# Redesigning a three-helix minibinder against the gamma subunit of glutaconyl-CoA decarboxylase

The target is the gamma subunit of glutaconyl-CoA decarboxylase from Eubacteriales, possibly just one domain of it. It belongs to a family of biotin-carrying proteins, in which the cofactor sits on a lysine in a conserved motif.

Target sequence: MKSYTITVNGNVYEVTVEENKNGAPAAPKAAPKAPVKAAPKAAPKVAGAQGSVKVVAPMPGKILTVKTSEGAAVKRGQVLFILEAMKMENEIVAPQDGTIVSVDVAAGDNVEAGNTLATLN

The binder is an 81-residue minibinder with one short strand followed by three helices.

Starting binder sequence: SHITATFNFPPEVARELLKYLERMVKVSGDPKKLKKVVEEAMKFVLKASKKAKDPDLKQGYMGFAGVLWQILRDIEAEASQ

Co-folded model of the target and the binder:
Amino acid sequence: MKSYTITVNGNVYEVTVEENKNGAPAAPKAAPKAPVKAAPKAAPKVAGAQGSVKVVAPMPGKILTVKTSEGAAVKRGQVLFILEAMKMENEIVAPQDGTIVSVDVAAGDNVEAGNTLATLN
Amino acid sequence: SHITATFNFPPEVARELLKYLERMVKVSGDPKKLKKVVEEAMKFVLKASKKAKDPDLKQGYMGFAGVLWQILRDIEAEASQ
């Protein structure tokens, strides 16, 4: 049994999904959680305590448009990709201000939830 | 495994999401009905994300959609056995 506790404006809901005993729930989830700092030693412009920030796909879909490039300065909320999911064009935005270090997908690519689309510092 | 997510949204969007969440709780024992409610909620919140101008709201709505997708994935995994 998997459960989700979802709180919206202080209102708490618990949604449960029954699960057969087919083994442990193995797949790590791609939860859209509060920003979790990762500190990989990708090539930051400055060595230091700051790690790369990953921009990930929140759900599976197809990349329709790439609106950013390596070296681009971006602001929090700036649209970086258009992802086709649920028959809709969805805007994937920068989670924070920074500079794009890598772009890991191209237009036309199919992605899974949790796939890295870009990294920034 | 237990997933916890907390969101604060404007009242008009929150009111609709709360209706979806109540429906999800009511039908959680019926995977077919639950899937339908989750898909409807996903479409609603994705539209809200596209319209939002505030970066925090836009990301919050997309984050909510991601949680709904995880629920949908789990429903489909249970149905496939």

The site has three parts. The first is the target's N-terminal strand, roughly K2 to V8, whose exposed edge pairs with the binder's strand (residues 1 to 7) through backbone hydrogen bonds. Beside it lies a second strand, Y13 to V17, which offers an aromatic ring, some aliphatic surface and, just past its end, the acidic pair E18 and E19. The third part is a greasy patch made by M59, P60, M86 and M88, with R76, E91 and V93 close by. Helix 1 of the binder covers Y13 and V15, helix 2 covers the methionines, and helix 3 runs from R76 back to K2.

Everything below is computed, structures and outcomes alike: each call on binding is a forecast drawn from a scored model of the interface, and nothing was measured. Each round mutated the best design so far, which I'll call the parent.

## 1. I3E and Q70R

I3 sat mid-strand in the binder. Its backbone paired with the target's S3 and T5, and its side chain lay against Y4. Q70, on helix 3, touched the same tyrosine from another side and made a backbone hydrogen bond to it. The mutations put a negative charge at 3 and a positive one at 70.

Under I3E and Q70R, predicted binding to the target was better, so this pair became the new parent. E3 kept the strand pairing and still lay against Y4, and R70 kept both of its contacts with that residue. With the contacts unchanged, they don't explain the gain, and the two mutations can't be separated.

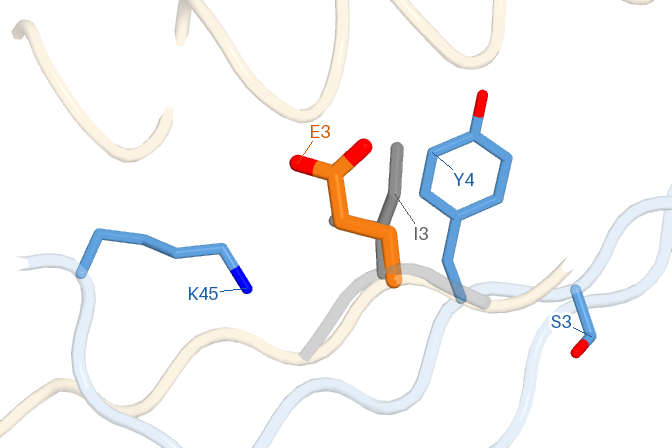
I3E near the target's S3, Y4 and K45, with the old side chain in gray, the new one in orange, the target's residues in blue, and the old binder laid onto the new pose. Each close-up shows one of several predicted models, with close polar atoms joined by dashes; a bond that most other predictions lack is treated as absent in the text.

## 2. N8D and P55A

N8 followed the binder's strand and made only slight contact with the target's N9. P55, at the start of helix 3, rested on R76 and G77. N8D added a negative charge, while P55A swapped a ring for a single methyl group.

For the N8D and P55A variant, the predicted binding affinity held roughly steady, and the parent stayed as it was. D8 was as marginal as N8 had been. A55 still touched R76 but no longer reached G77, probably because alanine is smaller. That contact seems to have been worth little here, unless N8D masked its loss.

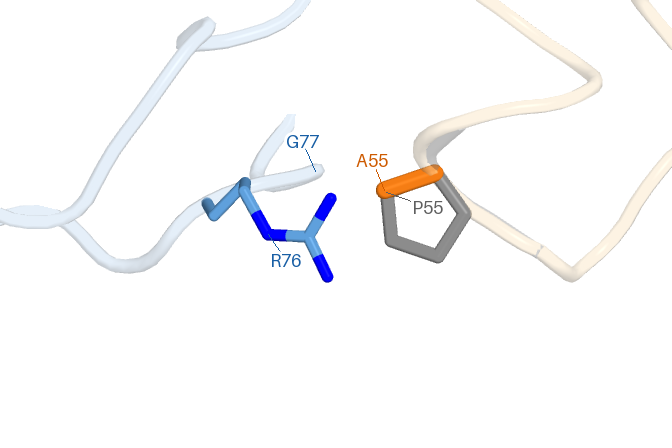
P55A beside the target's R76 and G77, with the old binder laid onto the new pose.

## 3. F64M and G66A

Both positions are on helix 3. F64 packed its ring against the target's I6. G66, with no side chain, came only marginally close to P58 and M59. F64M replaced the ring with a flexible chain, and G66A added a methyl group.

With F64M and G66A, the binder may well bind the target more avidly, by the model's reckoning, and the pair was carried forward. M64 still covered I6, and A66 now packed against P58. Elsewhere, L17 on helix 1 picked up V8, and E78 was no longer listed against the like-charged E19. A plausible reason is the extra nonpolar contact, though the round doesn't say which mutation mattered.

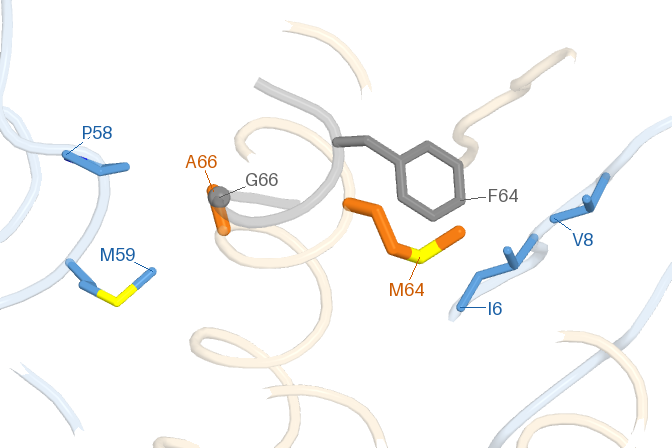
F64M and G66A near the target's I6, V8, P58 and M59.

## 4. D56E and W69R

D56, near the start of helix 3, formed a salt bridge with the target's R76. W69, further along that helix, laid its large ring system over M59, P60 and A113. D56E kept the charge but lengthened the side chain. W69R replaced a big aromatic with a charged, flexible chain.

So here's the deal with the D56E and W69R variant: it was predicted to bind the target far worse, and the parent was kept. The model couldn't settle on a reliable placement for the complex, so there are no new contacts to compare. My inference is that a charged arginine suits this nonpolar pocket badly, but D56E changed at the same time and can't be cleared.

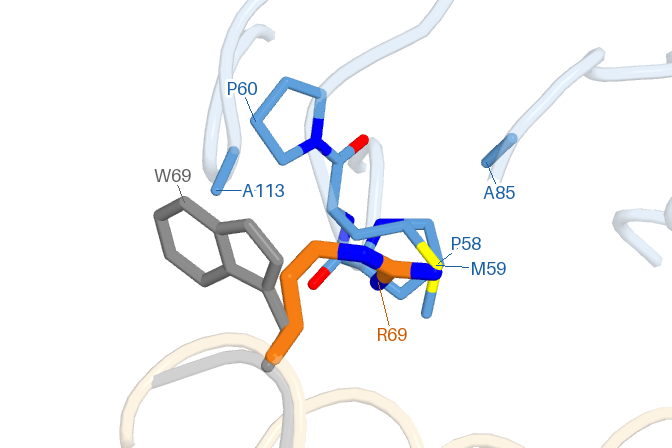
W69R near the target's P58, M59, P60, A85 and A113, with the variant laid onto the earlier design's pose.

## 5. E3P and K43A

E3, introduced in round 1, paired through its backbone with S3 and T5 and lay against Y4. K43, on helix 2, rested its long chain on M86 and M88. The mutations put a proline in the strand and cut the lysine back to a methyl group.

Under E3P and K43A, predicted binding to the target was far worse, and E3 and K43 stayed. P3 was left with only a weak contact to T5. The damage spread to its neighbors: S1 lost its backbone pairing with M1 and S3, and H2 lost its hydrogen bond to T5. A43 just grazed M88. Proline is a poor fit for a hydrogen-bonded strand, which probably accounts for much of this, although K43A may have contributed.

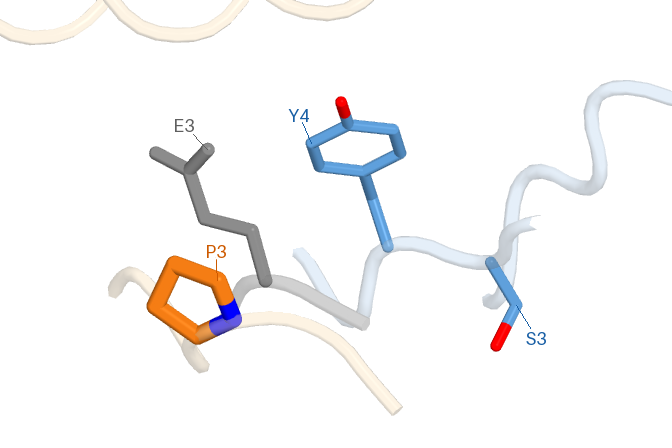
E3P near the target's S3 and Y4.

## 6. L18Q and K47R

L18, on helix 1, packed against V8, N11 and Y13. K47, on helix 2, lay along M88. L18Q exchanged a greasy side chain for a polar one of similar size, and K47R exchanged one positive charge for another.

For the L18Q and K47R variant, the predicted binding affinity improved, and both mutations joined the parent. Q18 gave up N11 but kept V8 and Y13, and its side chain gained a hydrogen bond to the backbone of V8. R47 still packed on M88. The new hydrogen bond is a reasonable explanation, since leucine could not have made it, but K47R may share the credit.

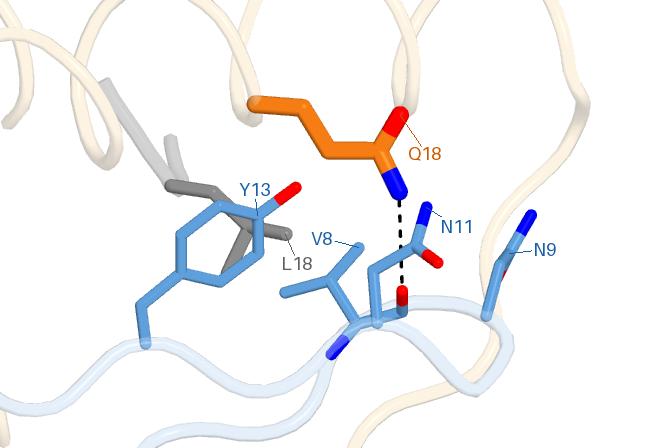
L18Q near the target's V8, N9, N11 and Y13.

## 7. P55V and E78V

P55 was still resting on R76 and G77. E78, near the end of helix 3, touched V17, E18 and E19, and its side chain hydrogen-bonded to the backbone of E19 and N20. Both positions became valine.

With P55V and E78V, the binder may well bind the target more avidly, as the model sees it, and this became the parent. V55 kept both of its contacts. V78 lost the hydrogen bonds and V17 but still packed on E18 and E19. K43 also regained a contact with M88. One likely factor is that a negative charge no longer sat beside two target glutamates, which may have outweighed the lost hydrogen bonds. The share due to P55V is unknown.

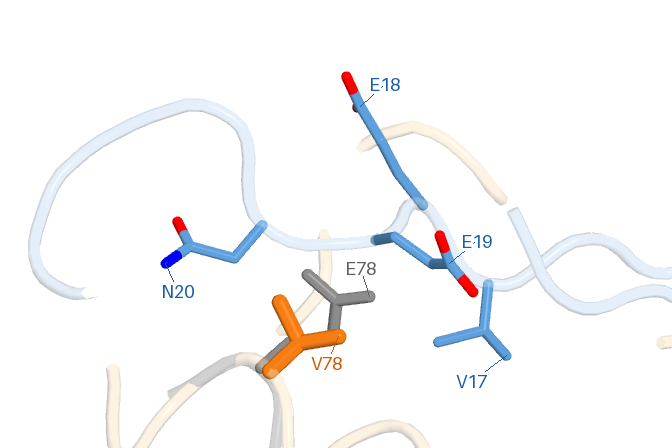
E78V near the target's V17, E18, E19 and N20.

## 8. E16R and S80A

E16, on helix 1, and S80, at the tail of helix 3, had no steady contact with the target. E16R reversed a charge, and S80A removed a hydroxyl group.

So here's the deal with the E16R and S80A variant: it was predicted to bind the target about the same, and the parent didn't change. Neither new side chain found a steady contact. That fits positions facing away from the interface.

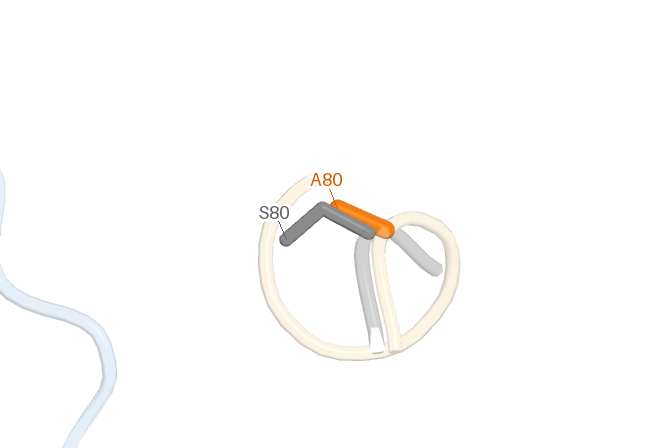
S80A, with no target residue close enough to be drawn.

## 9. M42I and Q59I

M42, on helix 2, packed on M59 and M86. Q59, on helix 3, packed on V93. Both became isoleucine, which is branched and nonpolar.

Under M42I and Q59I, predicted binding to the target was essentially unaffected, so the parent stayed. I42 held both methionines, and I59 kept V93 and added R76. Against that, A14 lost N9, R70 lost its packing on Y4, and R73 came close to K2, which is also positive. These small gains and losses may simply have offset each other.

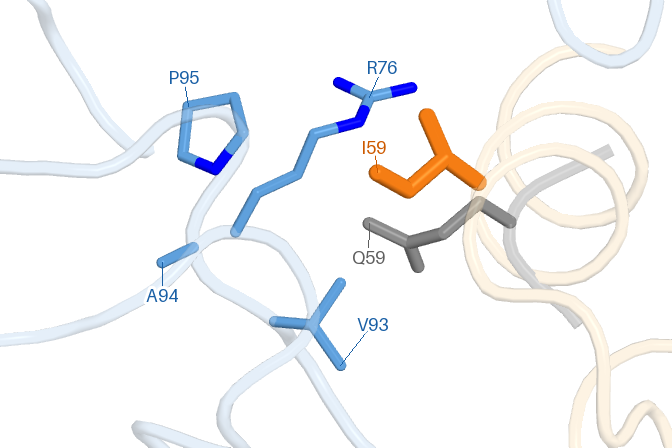
Q59I near the target's R76, V93, A94 and P95.

## 10. G63E and S80A

G63 sits on helix 3 but had no steady contact with the target, and neither did S80. G63E introduced a charged side chain where there had been none, alongside the same S80A as before.

For the G63E and S80A variant, the predicted binding affinity held about steady, and the parent remained. Neither residue gained a steady contact, so the interface had little reason to respond.

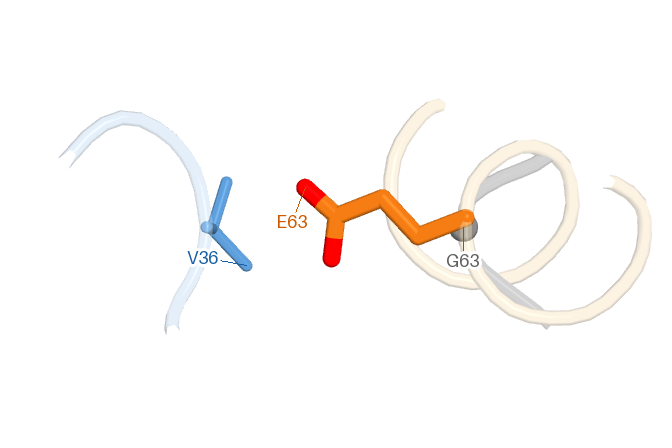
G63E, with the target's V36 drawn.

## 11. L57N and S80A

L57, also on helix 3, had no steady contact with the target although it sits between two residues that do, D56 and K58. L57N made it polar, and S80A came along again.

With L57N and S80A, the binder may well bind the target much as before, according to the model, and the parent was unchanged. N57 and A80 both stayed out of the interface. The contacts offer nothing more to explain.

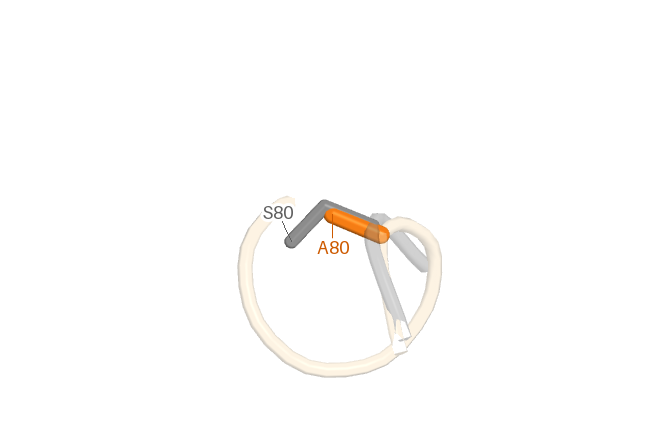
S80A, with no target residue close enough to be drawn.

## 12. V13P and D56G

V13, on helix 1, had no steady contact with the target. D56 still held its salt bridge with R76. V13P put a proline into a helix, and D56G removed the charged side chain altogether.

So here's the deal with the V13P and D56G variant: it was predicted to bind the target worse, and the parent stayed. G56 scarcely touched R76, and the salt bridge was gone. A14 lost N9, L17 lost V8 and K43 lost M88, while F7 gained I6 and S28 gained contacts with T16. The missing charge pair is a likely contributor, but V13P could also have disturbed helix 1.

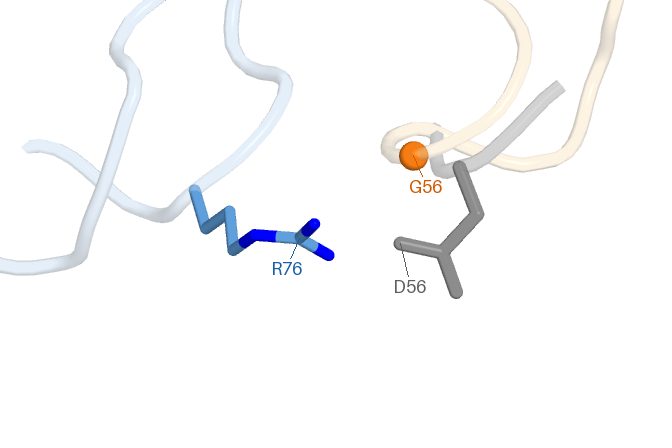
D56G near the target's R76.

## 13. A5R and W69F

A5 paired with T5 and T7 through its backbone, in the middle of the binder's strand. W69 still covered M59, P60 and A113. A5R brought in a long, charged side chain, and W69F kept an aromatic ring but a smaller one.

Under A5R and W69F, predicted binding to the target was far worse, and neither mutation was kept. R5 retained its backbone pairing. F69 stayed on M59 and P60 but lost A113, and F7 gained I6. The smaller ring probably fills the pocket less well, though the charge at position 5 may also have hurt.

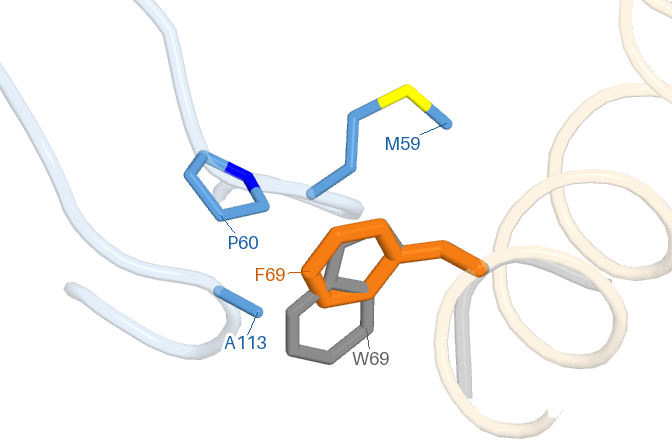
W69F near the target's M59, P60 and A113.

## 14. S28E and V37M

S28, in the loop after helix 1, came only marginally close to V15 and T16. V37, on helix 2, had no steady contact with the target. S28E added a negative charge and V37M a longer nonpolar chain.

For the S28E and V37M variant, the predicted binding affinity declined, and the parent held. E28 did gain a side-chain hydrogen bond to the backbone of T16, but V25 lost its packing on Y13. That lost contact may be part of the reason. The new hydrogen bond evidently didn't make up for whatever went wrong.

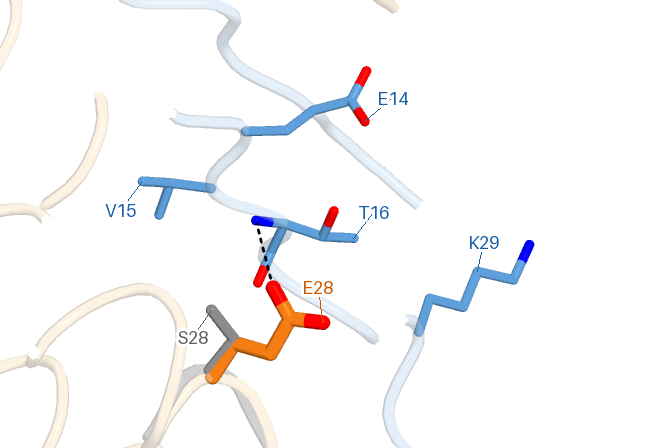
S28E near the target's E14, V15, T16 and K29, with the old binder laid onto the new pose.

## 15. V37M and Q59L

V37 still had no steady contact, and Q59 still packed on V93. V37M returned, this time with leucine at 59.

With V37M and Q59L, the binder may well bind the target just about as before, in the model's view, and the parent stayed. L59 packed on V93 as glutamine had, and M37 remained outside the interface. With the main contact unchanged, a flat result is unsurprising.

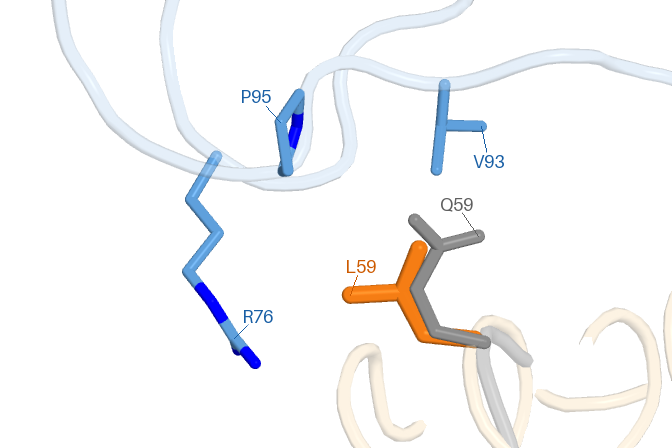
Q59L near the target's R76, V93 and P95.

## 16. F9Y and E22D

F9, in the loop after the strand, made a backbone hydrogen bond to the target's N9. E22, on helix 1, packed against Y13. F9Y added a hydroxyl group, and E22D shortened the side chain while keeping its charge.

So here's the deal with the F9Y and E22D variant: it was predicted to bind the target far worse, and the parent was retained. Y9 kept its backbone hydrogen bond, while D22 hardly reached Y13, probably because aspartate is shorter. The size of the drop is more than these contacts explain, and either mutation could be behind it.

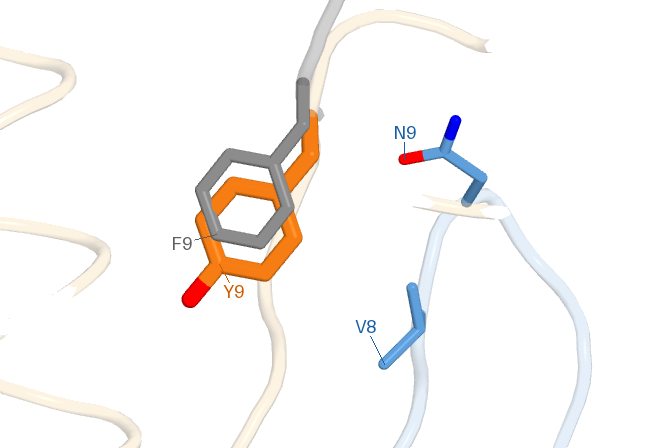
F9Y near the target's V8 and N9.

## The best design

The best design overall was the parent from round 7. It carries I3E, L18Q, K47R, P55V, F64M, G66A, Q70R and E78V, and it was predicted to bind far better than the starting binder.

Final binder sequence: SHETATFNFPPEVARELQKYLERMVKVSGDPKKLKKVVEEAMKFVLRASKKAKDVDLKQGYMGMAAVLWRILRDIEAVASQ

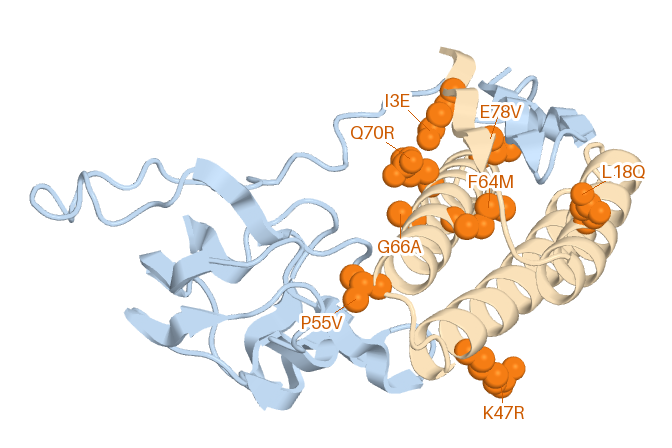
The whole final complex, with the target in pale blue, the binder in pale orange, and the side chains that differ from the start shown as orange spheres.

## What this target wants from a binder

The predictions favor a strand, binder residues 1 to 7, that pairs cleanly with the target's N-terminal strand. Position 3 accepted glutamate, but the proline variant lost much of the pairing. Keep proline out, and be wary of a bulky charge at position 5, though that was only tried alongside W69F.

Position 69 looks like the anchor on M59, P60 and A113. Both rounds that replaced its tryptophan fell far, even with phenylalanine, so a large aromatic is the safest choice, with the caveat that each round had a second mutation. Near it, small nonpolar contact with P58 from position 66 appears welcome. Position 42 needs a nonpolar side chain over the methionines, and isoleucine served about as well as methionine.

Charge should match its surroundings. Aspartate at 56 faces R76, and both rounds that changed it did worse, although never in isolation. K58 and D74 make similar salt bridges with E91 and K2, and neither was tested. Near E18 and E19, the predictions favor an uncharged side chain at 78 over glutamate.

On helix 1, a polar side chain at 18 that can reach the backbone of V8 looks useful, and glutamate at 22 is best left alone until it is tested separately from F9. Position 59 is forgiving: glutamine, isoleucine and leucine all came out about equal. Positions 16, 57, 63 and 80 make no steady contact, and changing them did little, so effort is better spent elsewhere.